The site on Usg, the USG-1 protein homolog of Azotobacter vinelandii, posed a problem of mixed chemistry. Loop phenylalanines and the small aliphatic side chains of a neighbouring helix formed a nonpolar surface, interspersed with arginines, aspartates and glutamates. A binder had to cover the greasy parts without burying those charges unpaired.

The target sequence was: MSPAIDIAIVGATGTVGAAIVEILEERDFPVGQLHLLASPASAGKSVSFKGRNLRVKSIEAFDFAQVRLVFFAAGQAVTRQYASQARAAGCMLVDLSGALPLQQAPRVVAEVNPQVLEKLEAPCQVTSPASQVVALALALAPLRPLVRWRHLGVTACLPVSSLGREGVAELARQTTELLNGRPPKPRFFDRQIAFNLLGRVGDSDTAGHTGLERRLVEESRQVLDAPELKISVTCLMAPVFFGDSLSLAVQASQAIDPSAVRAALERAPGLELIEPDDCPTVIGDAVGQDVAYVGRVRTGVDDACELDLWIASDNVRKGSALNAVQLAELLIKQGR

The starting design, a helical minibinder of 97 residues, was: SEDQVMELFYRALRIWFIAFRLMRQGDKEGAIKKLEEAKKIFEEIKRLDPSNPEIKELVKKIDELIEEVKRGDPNALEKVEEFLTELFEIFYELMES

A model of the two together, with the target as the first chain:
Amino acid sequence: MSPAIDIAIVGATGTVGAAIVEILEERDFPVGQLHLLASPASAGKSVSFKGRNLRVKSIEAFDFAQVRLVFFAAGQAVTRQYASQARAAGCMLVDLSGALPLQQAPRVVAEVNPQVLEKLEAPCQVTSPASQVVALALALAPLRPLVRWRHLGVTACLPVSSLGREGVAELARQTTELLNGRPPKPRFFDRQIAFNLLGRVGDSDTAGHTGLERRLVEESRQVLDAPELKISVTCLMAPVFFGDSLSLAVQASQAIDPSAVRAALERAPGLELIEPDDCPTVIGDAVGQDVAYVGRVRTGVDDACELDLWIASDNVRKGSALNAVQLAELLIKQGR
Amino acid sequence: SEDQVMELFYRALRIWFIAFRLMRQGDKEGAIKKLEEAKKIFEEIKRLDPSNPEIKELVKKIDELIEEVKRGDPNALEKVEEFLTELFEIFYELMES
Repeated sequence: MSPAIDIAIVGATGTVGAAIVEILEERDFPVGQLHLLASPASAGKSVSFKGRNLRVKSIEAFDFAQVRLVFFAAGQAVTRQYASQARAAGCMLVDLSGALPLQQAPRVVAEVNPQVLEKLEAPCQVTSPASQVVALALALAPLRPLVRWRHLGVTACLPVSSLGREGVAELARQTTELLNGRPPKPRFFDRQIAFNLLGRVGDSDTAGHTGLERRLVEESRQVLDAPELKISVTCLMAPVFFGDSLSLAVQASQAIDPSAVRAALERAPGLELIEPDDCPTVIGDAVGQDVAYVGRVRTGVDDACELDLWIASDNVRKGSALNAVQLAELLIKQGR
Repeated sequence: SEDQVMELFYRALRIWFIAFRLMRQGDKEGAIKKLEEAKKIFEEIKRLDPSNPEIKELVKKIDELIEEVKRGDPNALEKVEEFLTELFEIFYELMES
């Protein structure tokens, strides 16, 4: 049994931070003392953990020397502000925001590239990548030995929960407004999201790409160990509360055998292959689950060198909090 | 506060979708566990607006639903779906107050 570890969770009252607390309890992670940290405005709230009530503390006065492991589950600005202090105190860091550089805090998906953790210098810094990268990597990593890839096309349908509780609240509000015959009043989004699709998430740079789209390209290359892979990404906001849905199109240099692909997916860790005549959904399959779901596996209409597939995954659990806890479990097993 | 209402709604909505899936899969024990978790959230919502008759009725309906799931009532799944509409209405009212 692993010895108990003192832990801090930064962003403990947020969507992902709360899920980390839940998963640490569910998996019986060897938690010593658990420090729940948030902004001064959120401090003082009470959170249940293993039958105890823990009070959320302000991060501003926290001494990171008290803990060995820190989860950064708040925004990028918070990670940038406090990560150096935590590292200087000797803490292992698991960042979920993506604020830390790829070379210093590599992106790791527990079932895909766990060997990266073995190469890290102490104190270790690692990033759980964007939830969409977790999902696509689980499906695509098993396929890398089968064919030589030339291009990857990704359309990612993001749930409003990817923007936090405010996004969820606004979809609910707009839906209720419209169903009661009232005009929707956008407050968090700049327009109607209920019964709509928004073909961009966040602001575009001068070349027309959003930060999230560039992040998915960079992180996918690192996680898949495919630095030369050409990747095209469109992230859209769907009127869906929870769960990432992804359409993937892989272009290979040779004809793809669908039977070999399905066999690889059936054996893949962290992944569930849906029956051939069905398609996974976020509500029907993925939300609340520890695996990503893949289906609609087929070659291109006129191209045996193209492979198309669909993924549904829980953006909060498997795509974020669960992967982060799994990284921490791996670090502890290594005696780190 | 509005942060409290958004937190409670987020937790309730997510738990409700998980309970719904578990019921469709025939996992009665898992569904009951999630419905019990949701009940705690609605008790907390009731404390925020204790005089609201819709919130009081929601707490009662959750208890009835848990008992229906325990006894294998074939209509329990449909009732979980119907409850989601009421959850959205309560959330909307709390956010507008």

Every structure and binding effect described here was computed, and none was measured. Each mutant was built on the best design so far, called the baseline, and compared with it. Substitutions always refer to the binder, which met the target through its helices 1 and 4.

## Mutant 1: Y10L/L13Y/Q25N/E96W

On binder helix 1, Y10 lay against target T15, R165, V168 and F242, L13 met target F241 and F242, and Q25 grazed target G284 and Q289. On helix 4, E96 formed a salt bridge with target R187.

With all four replaced, the modelled interface deteriorated sharply, and the starting design remained the baseline. The mutant could not be placed reliably, so its contacts were unknown. Shrinking a broadly engaged ring, enlarging a leucine beside the target's phenylalanines and removing a charge pair could each have contributed.

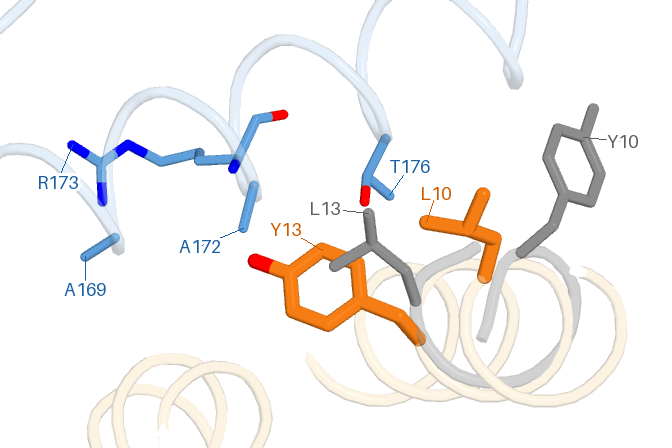
L13Y and Y10L near target A169, A172, R173 and T176, with the old binder laid onto the new pose, old side chains in gray, new ones in orange and target residues in blue. Dashes in these pictures mark polar contacts in a single prediction; the discussion ignores those that don't recur across predictions.

## Mutant 2: F9W/F91L

Both binder phenylalanines rested on small side chains of a target helix: F9, from helix 1, on V168 and A172, and F91, from helix 4, on A169 and A172.

The modelled interface deteriorated, and the pair was dropped. No dependable binding geometry emerged. Alanines leave a shallow surface that a flat ring can cover, so tryptophan may have been too bulky or leucine too short, but the two effects could not be separated.

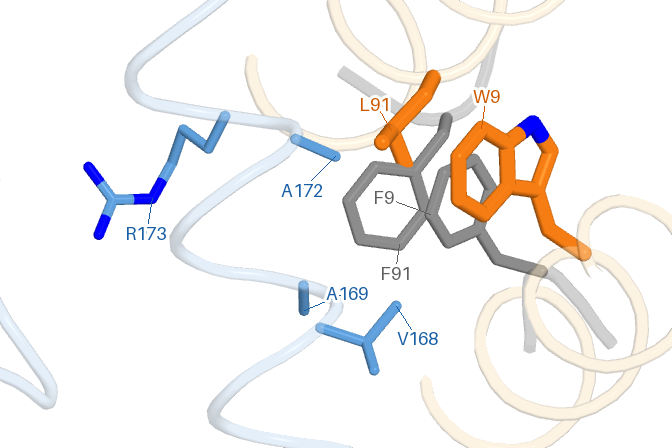
F9W and F91L beside target V168, A169, A172 and R173.

## Mutant 3: Y10F/F91L

Here F91L, opposite target A169 and A172, was combined with removal of the hydroxyl from binder Y10, which sat among target T15, R165, V168 and F242.

The result was a large deterioration of the modelled interface, leaving the baseline as it was. Again the binder's placement was uncertain. The hydroxyl may have suited the polar surroundings of target T15 and R165. However, F91L was common to this mutant and the previous one and was never tested alone, so the loss could not be assigned to Y10F.

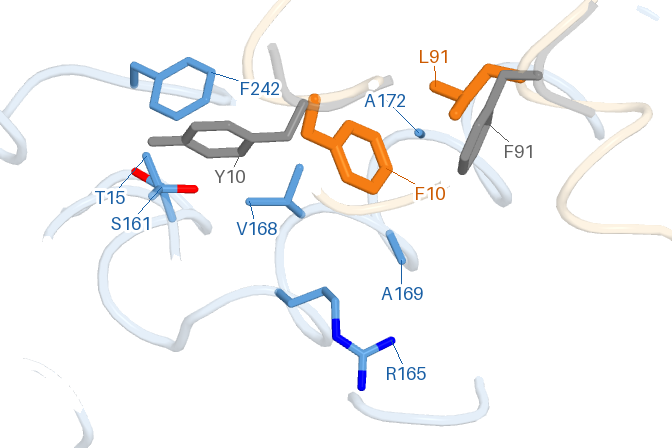
Y10F and F91L with target T15, R165, V168, A169, A172 and F242.

## Mutant 4: V5L/A12F/I45F/Y92W

Binder V5 and A12, on helix 1, and I45, on helix 2, had no persistent contact with the target. Y92, on helix 4, lay along target R173, T176 and E177 and hydrogen-bonded to target R182.

The modelled interface improved greatly, and this mutant became the baseline. Its contacts did not explain why. L5, F12 and F45 stayed off the target, W92 retained only target R173, and binder F91 lost target A172. The larger hydrophobic residues may have filled out the binder's own core and steadied its helices, although no single substitution could be credited.

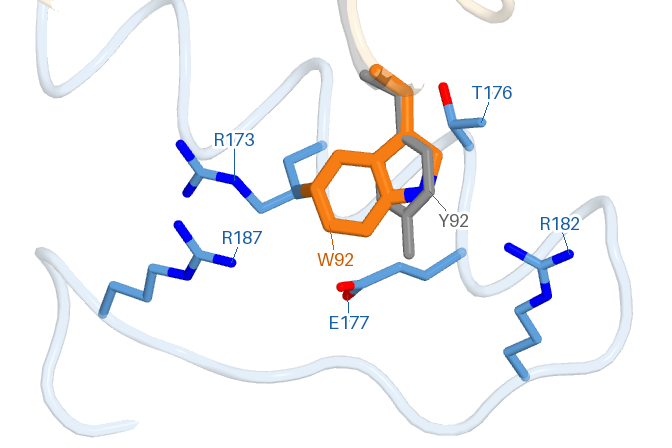
Y92W among target R173, T176, E177, R182 and R187.

## Mutant 5: R14H

R14, on binder helix 1, did two jobs, leaning on target F242 and forming a salt bridge with target D314.

Histidine caused the modelled interface to deteriorate and was not kept. H14 still touched target F242, but the salt bridge was gone. Binder W92 gained a hydrogen bond to target E177 and contact with target R182, which did not make up the difference. Histidine, shorter and mostly neutral, probably lacked both the reach and the charge to pair with the aspartate.

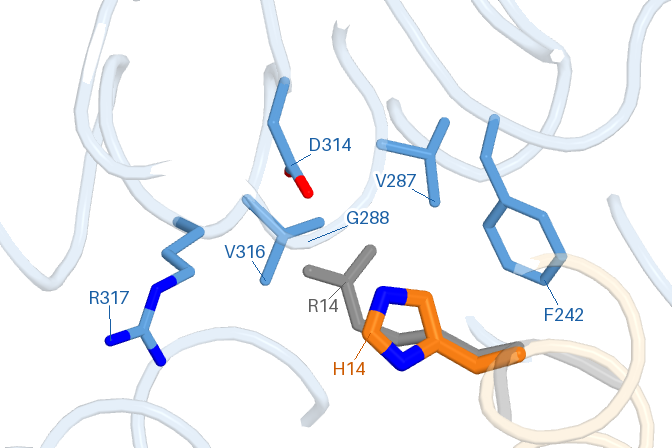
R14H with target F242, V287, D314 and V316.

## Mutant 6: F17I

The ring of F17, on binder helix 1, sat in a hydrophobic cluster with target F241, F242 and I283.

With isoleucine there, the modelled interface was essentially unchanged, and the baseline kept F17. I17 held on to target F242 and I283 and exchanged F241 for V287. Elsewhere, binder W92 gained target A169 and A172, while binder R21, F88 and F91 lost their packing against target Q289, F241 and A169, respectively. The position appeared to accept nonpolar bulk with or without a ring.

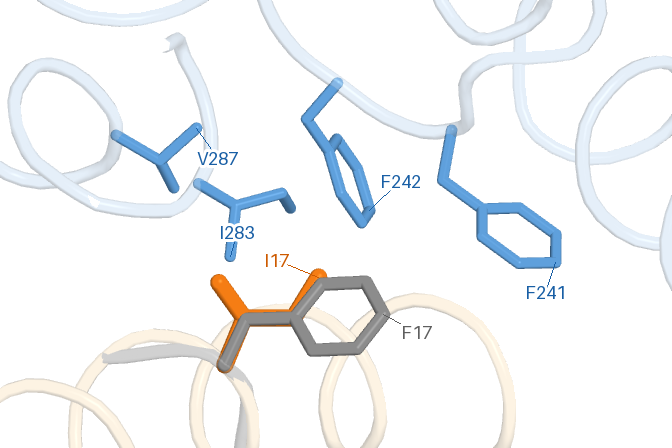
F17I against target F241, F242, I283 and V287.

## Mutant 7: W92Y

In the baseline, W92 on binder helix 4 touched only target R173. This substitution restored the original tyrosine while retaining L5, F12 and F45.

The modelled interface improved, giving a new baseline. Y92 again spanned target R173, T176 and E177 and hydrogen-bonded to target R182, and binder F91 recovered target A172. A slimmer ring with a polar tip probably suited this charged patch better. The comparison also showed that the gain in mutant 4 had come from V5L/A12F/I45F as a group, in spite of the tryptophan.

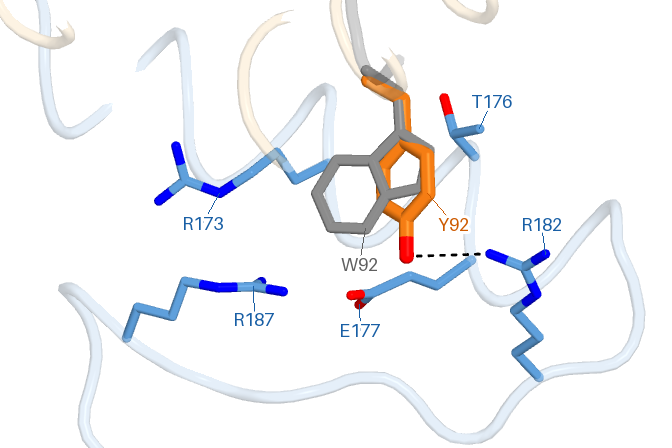
W92Y among target R173, T176, E177, R182 and R187.

## Mutant 8: M6W/F9M

Near the start of binder helix 1, M6 stretched across target R165, E166 and A169, while F9 covered target V168 and A172.

A steep deterioration of the modelled interface followed, and neither substitution was retained. W6 no longer reached target R165, nor M9 target V168. On binder helix 4, E89 lost a hydrogen bond to target N180, F91 lost target A172 and Y92 lost target R173, although R24 on helix 1 gained a hydrogen bond to the backbone of target G284. Such scattered changes suggested that the whole binder had shifted. Both replacements of F9 had now accompanied losses, but always alongside another substitution.

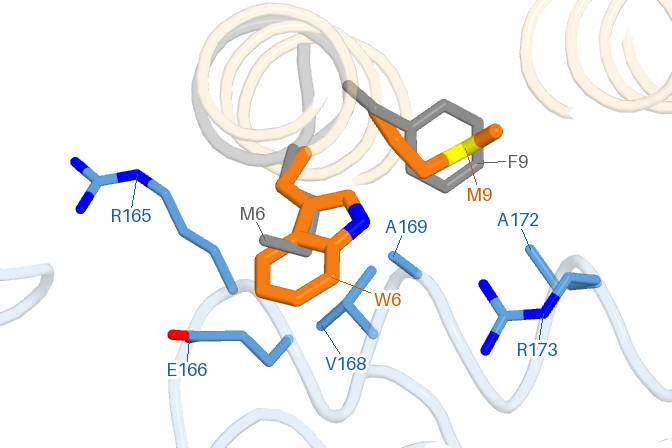
M6W and F9M facing target R165, E166, V168, A169 and A172.

## Mutant 9: R14F/F17V/I18Q

These residues of binder helix 1 faced the target's loops. R14 engaged target F242 and D314, F17 met target F241, F242 and I283, and I18 rested on target V287 and G288.

The modelled interface deteriorated severely, so the baseline stood. There was no trustworthy pose from which to read contacts. Phenylalanine could not supply the salt bridge, a likely cost given R14H. Valine offered less bulk than the isoleucine tolerated earlier, and glutamine put a polar amide at a nonpolar contact, so either may have added to the damage.

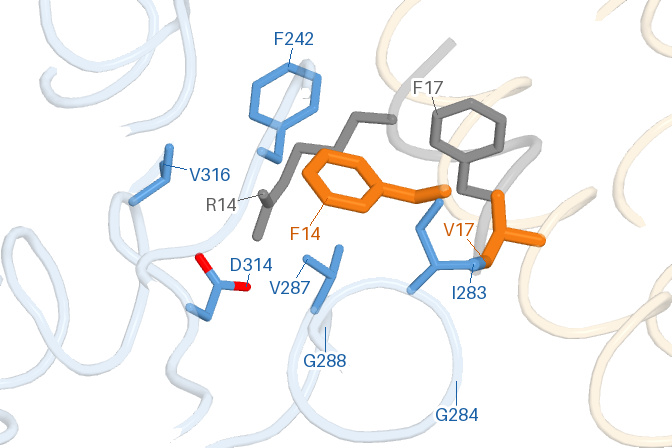
R14F and F17V with target F242, I283, V287, G288 and D314.

## Mutant 10: R24M/F83L/T85Y

R24, on binder helix 1, and F83 and T85, on helix 4, made no sustained contact with the target.

Together these substitutions improved the modelled interface, and all three entered the baseline. M24 and L83 remained out of contact, and Y85 only brushed target N180, which hardly accounted for the gain. An adjustment of the binder's own packing was a plausible cause.

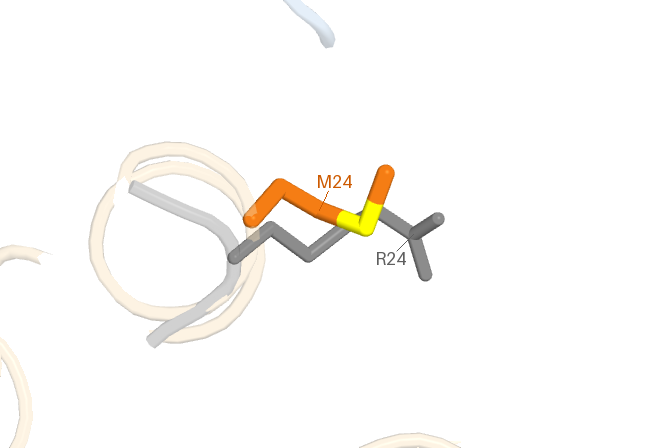
R24M, with no target residue near enough to be drawn.

## Mutant 11: M95E

M95, near the end of binder helix 4, made only glancing contact with target R173.

Glutamate left the modelled interface about as good as before and was not adopted. E95 nevertheless lay against target R173 and formed salt bridges with it and with target R187. Binder R14 gained target V316, binder Y85 gained target L179 and a hydrogen bond to N180, and binder E96 no longer sat near the like charge of target E177. Exposed charge pairs often only just repay the cost of shedding water, which may be why these additions brought no clear benefit.

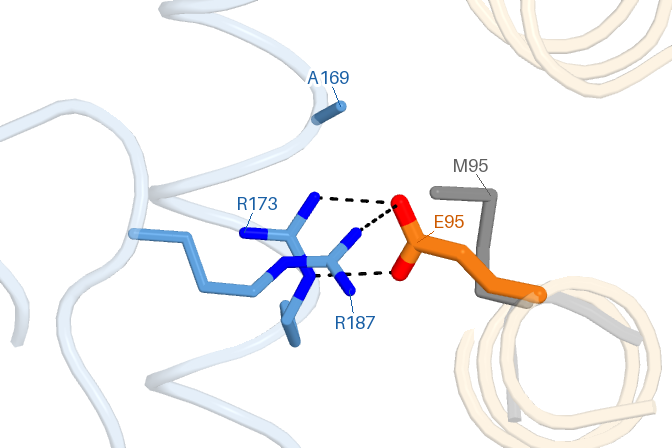
M95E beside target A169, R173 and R187.

## Mutant 12: Y85S

Y85, on binder helix 4, skimmed target N180, and serine removed its ring entirely.

The modelled interface held roughly level, and Y85 stayed in the baseline. S85 had no lasting target contact, and binder E7 stopped packing against target R165. The tyrosine therefore seemed unlikely to have driven the gain in mutant 10.

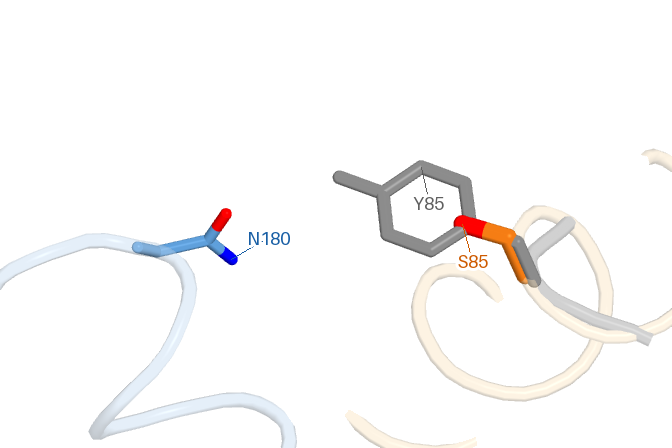
Y85S near target N180.

## Mutant 13: M24R/Y85W

Binder M24, which stood clear of the target, was returned to arginine, while Y85, at the fringe of target N180, was enlarged to tryptophan.

No appreciable change in the modelled interface resulted, and the baseline was retained. R24 found no stable partner, whereas W85 settled against target T176 and L179. With serine, tyrosine and tryptophan performing alike, binder position 85 appeared to be a permissive edge site.

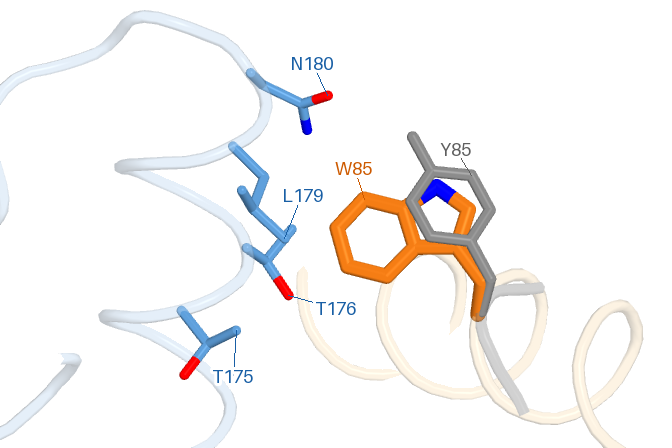
Y85W beside target T175, T176, L179 and N180.

## Mutant 14: M24R/M95E

The same reversion of binder M24, away from the target, was paired with glutamate in place of M95, which lightly touched target R173.

The modelled interface neither improved nor deteriorated noticeably, and the pair was set aside. E95 formed a salt bridge with target R173, binder E96 was again relieved of its proximity to target E177, and R24 remained unengaged. Since M24 and Y85 both seemed dispensable, F83L was the likeliest source of the gain in mutant 10, though it was never tested alone.

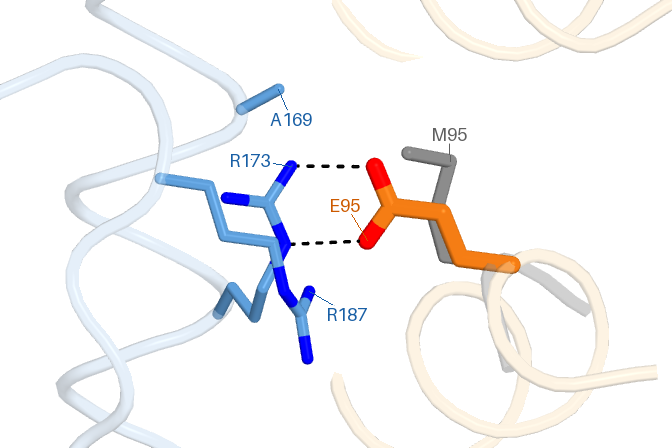
M95E with target A169, R173 and R187.

## The final design

The best design was mutant 10, which carried V5L/A12F/R24M/I45F/F83L/T85Y relative to the start. Its modelled interface was greatly improved and confidently predicted, although none of the six substituted residues made a firm target contact.

Its sequence was: SEDQLMELFYRFLRIWFIAFRLMMQGDKEGAIKKLEEAKKIFEEFKRLDPSNPEIKELVKKIDELIEEVKRGDPNALEKVEELLYELFEIFYELMES

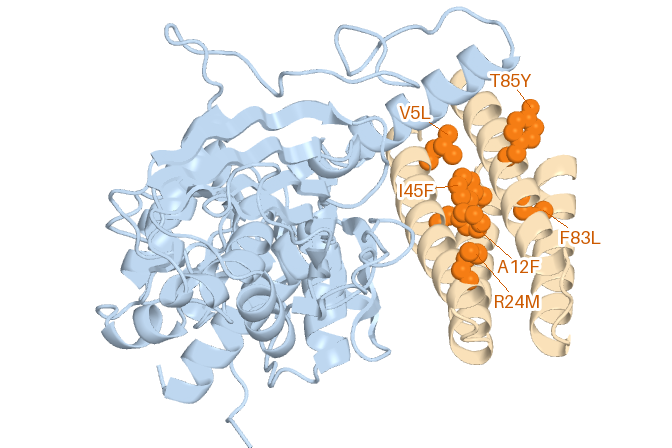
The whole final complex, with the target in pale blue, the binder in pale orange and side chains that differ from the start as orange spheres.

## What this target wanted from a binder

The predictions favored a hydrophobic face spanning binder helices 1 and 4. Flexible M6 and aromatic F9, Y10 and F91 covered the target helix from R165 to A172. Nonpolar binder L13, F17, I18, F20 and F88 covered the target loops around F241, F242, I283 and V287, with isoleucine also acceptable at position 17.

Among the polar contacts, single substitutions supported arginine at binder position 14, paired with target D314, and tyrosine at 92, hydrogen-bonded to target R182. Binder R21, E89 and E96 added modelled links to the target's V287 backbone, N180 and R187, respectively, but were not tested individually. Away from the interface, the predictions favored L5, F12 and F45 as a set, and probably L83.

They disfavored histidine at binder position 14, tryptophan at 92, and the combinations that altered size or polarity at 6, 9, 10, 13, 18 and 91. Extra contacts from 85 or 95 brought no clear predicted benefit. The best computed results came from preserving the central contact residues and changing the scaffold that held them.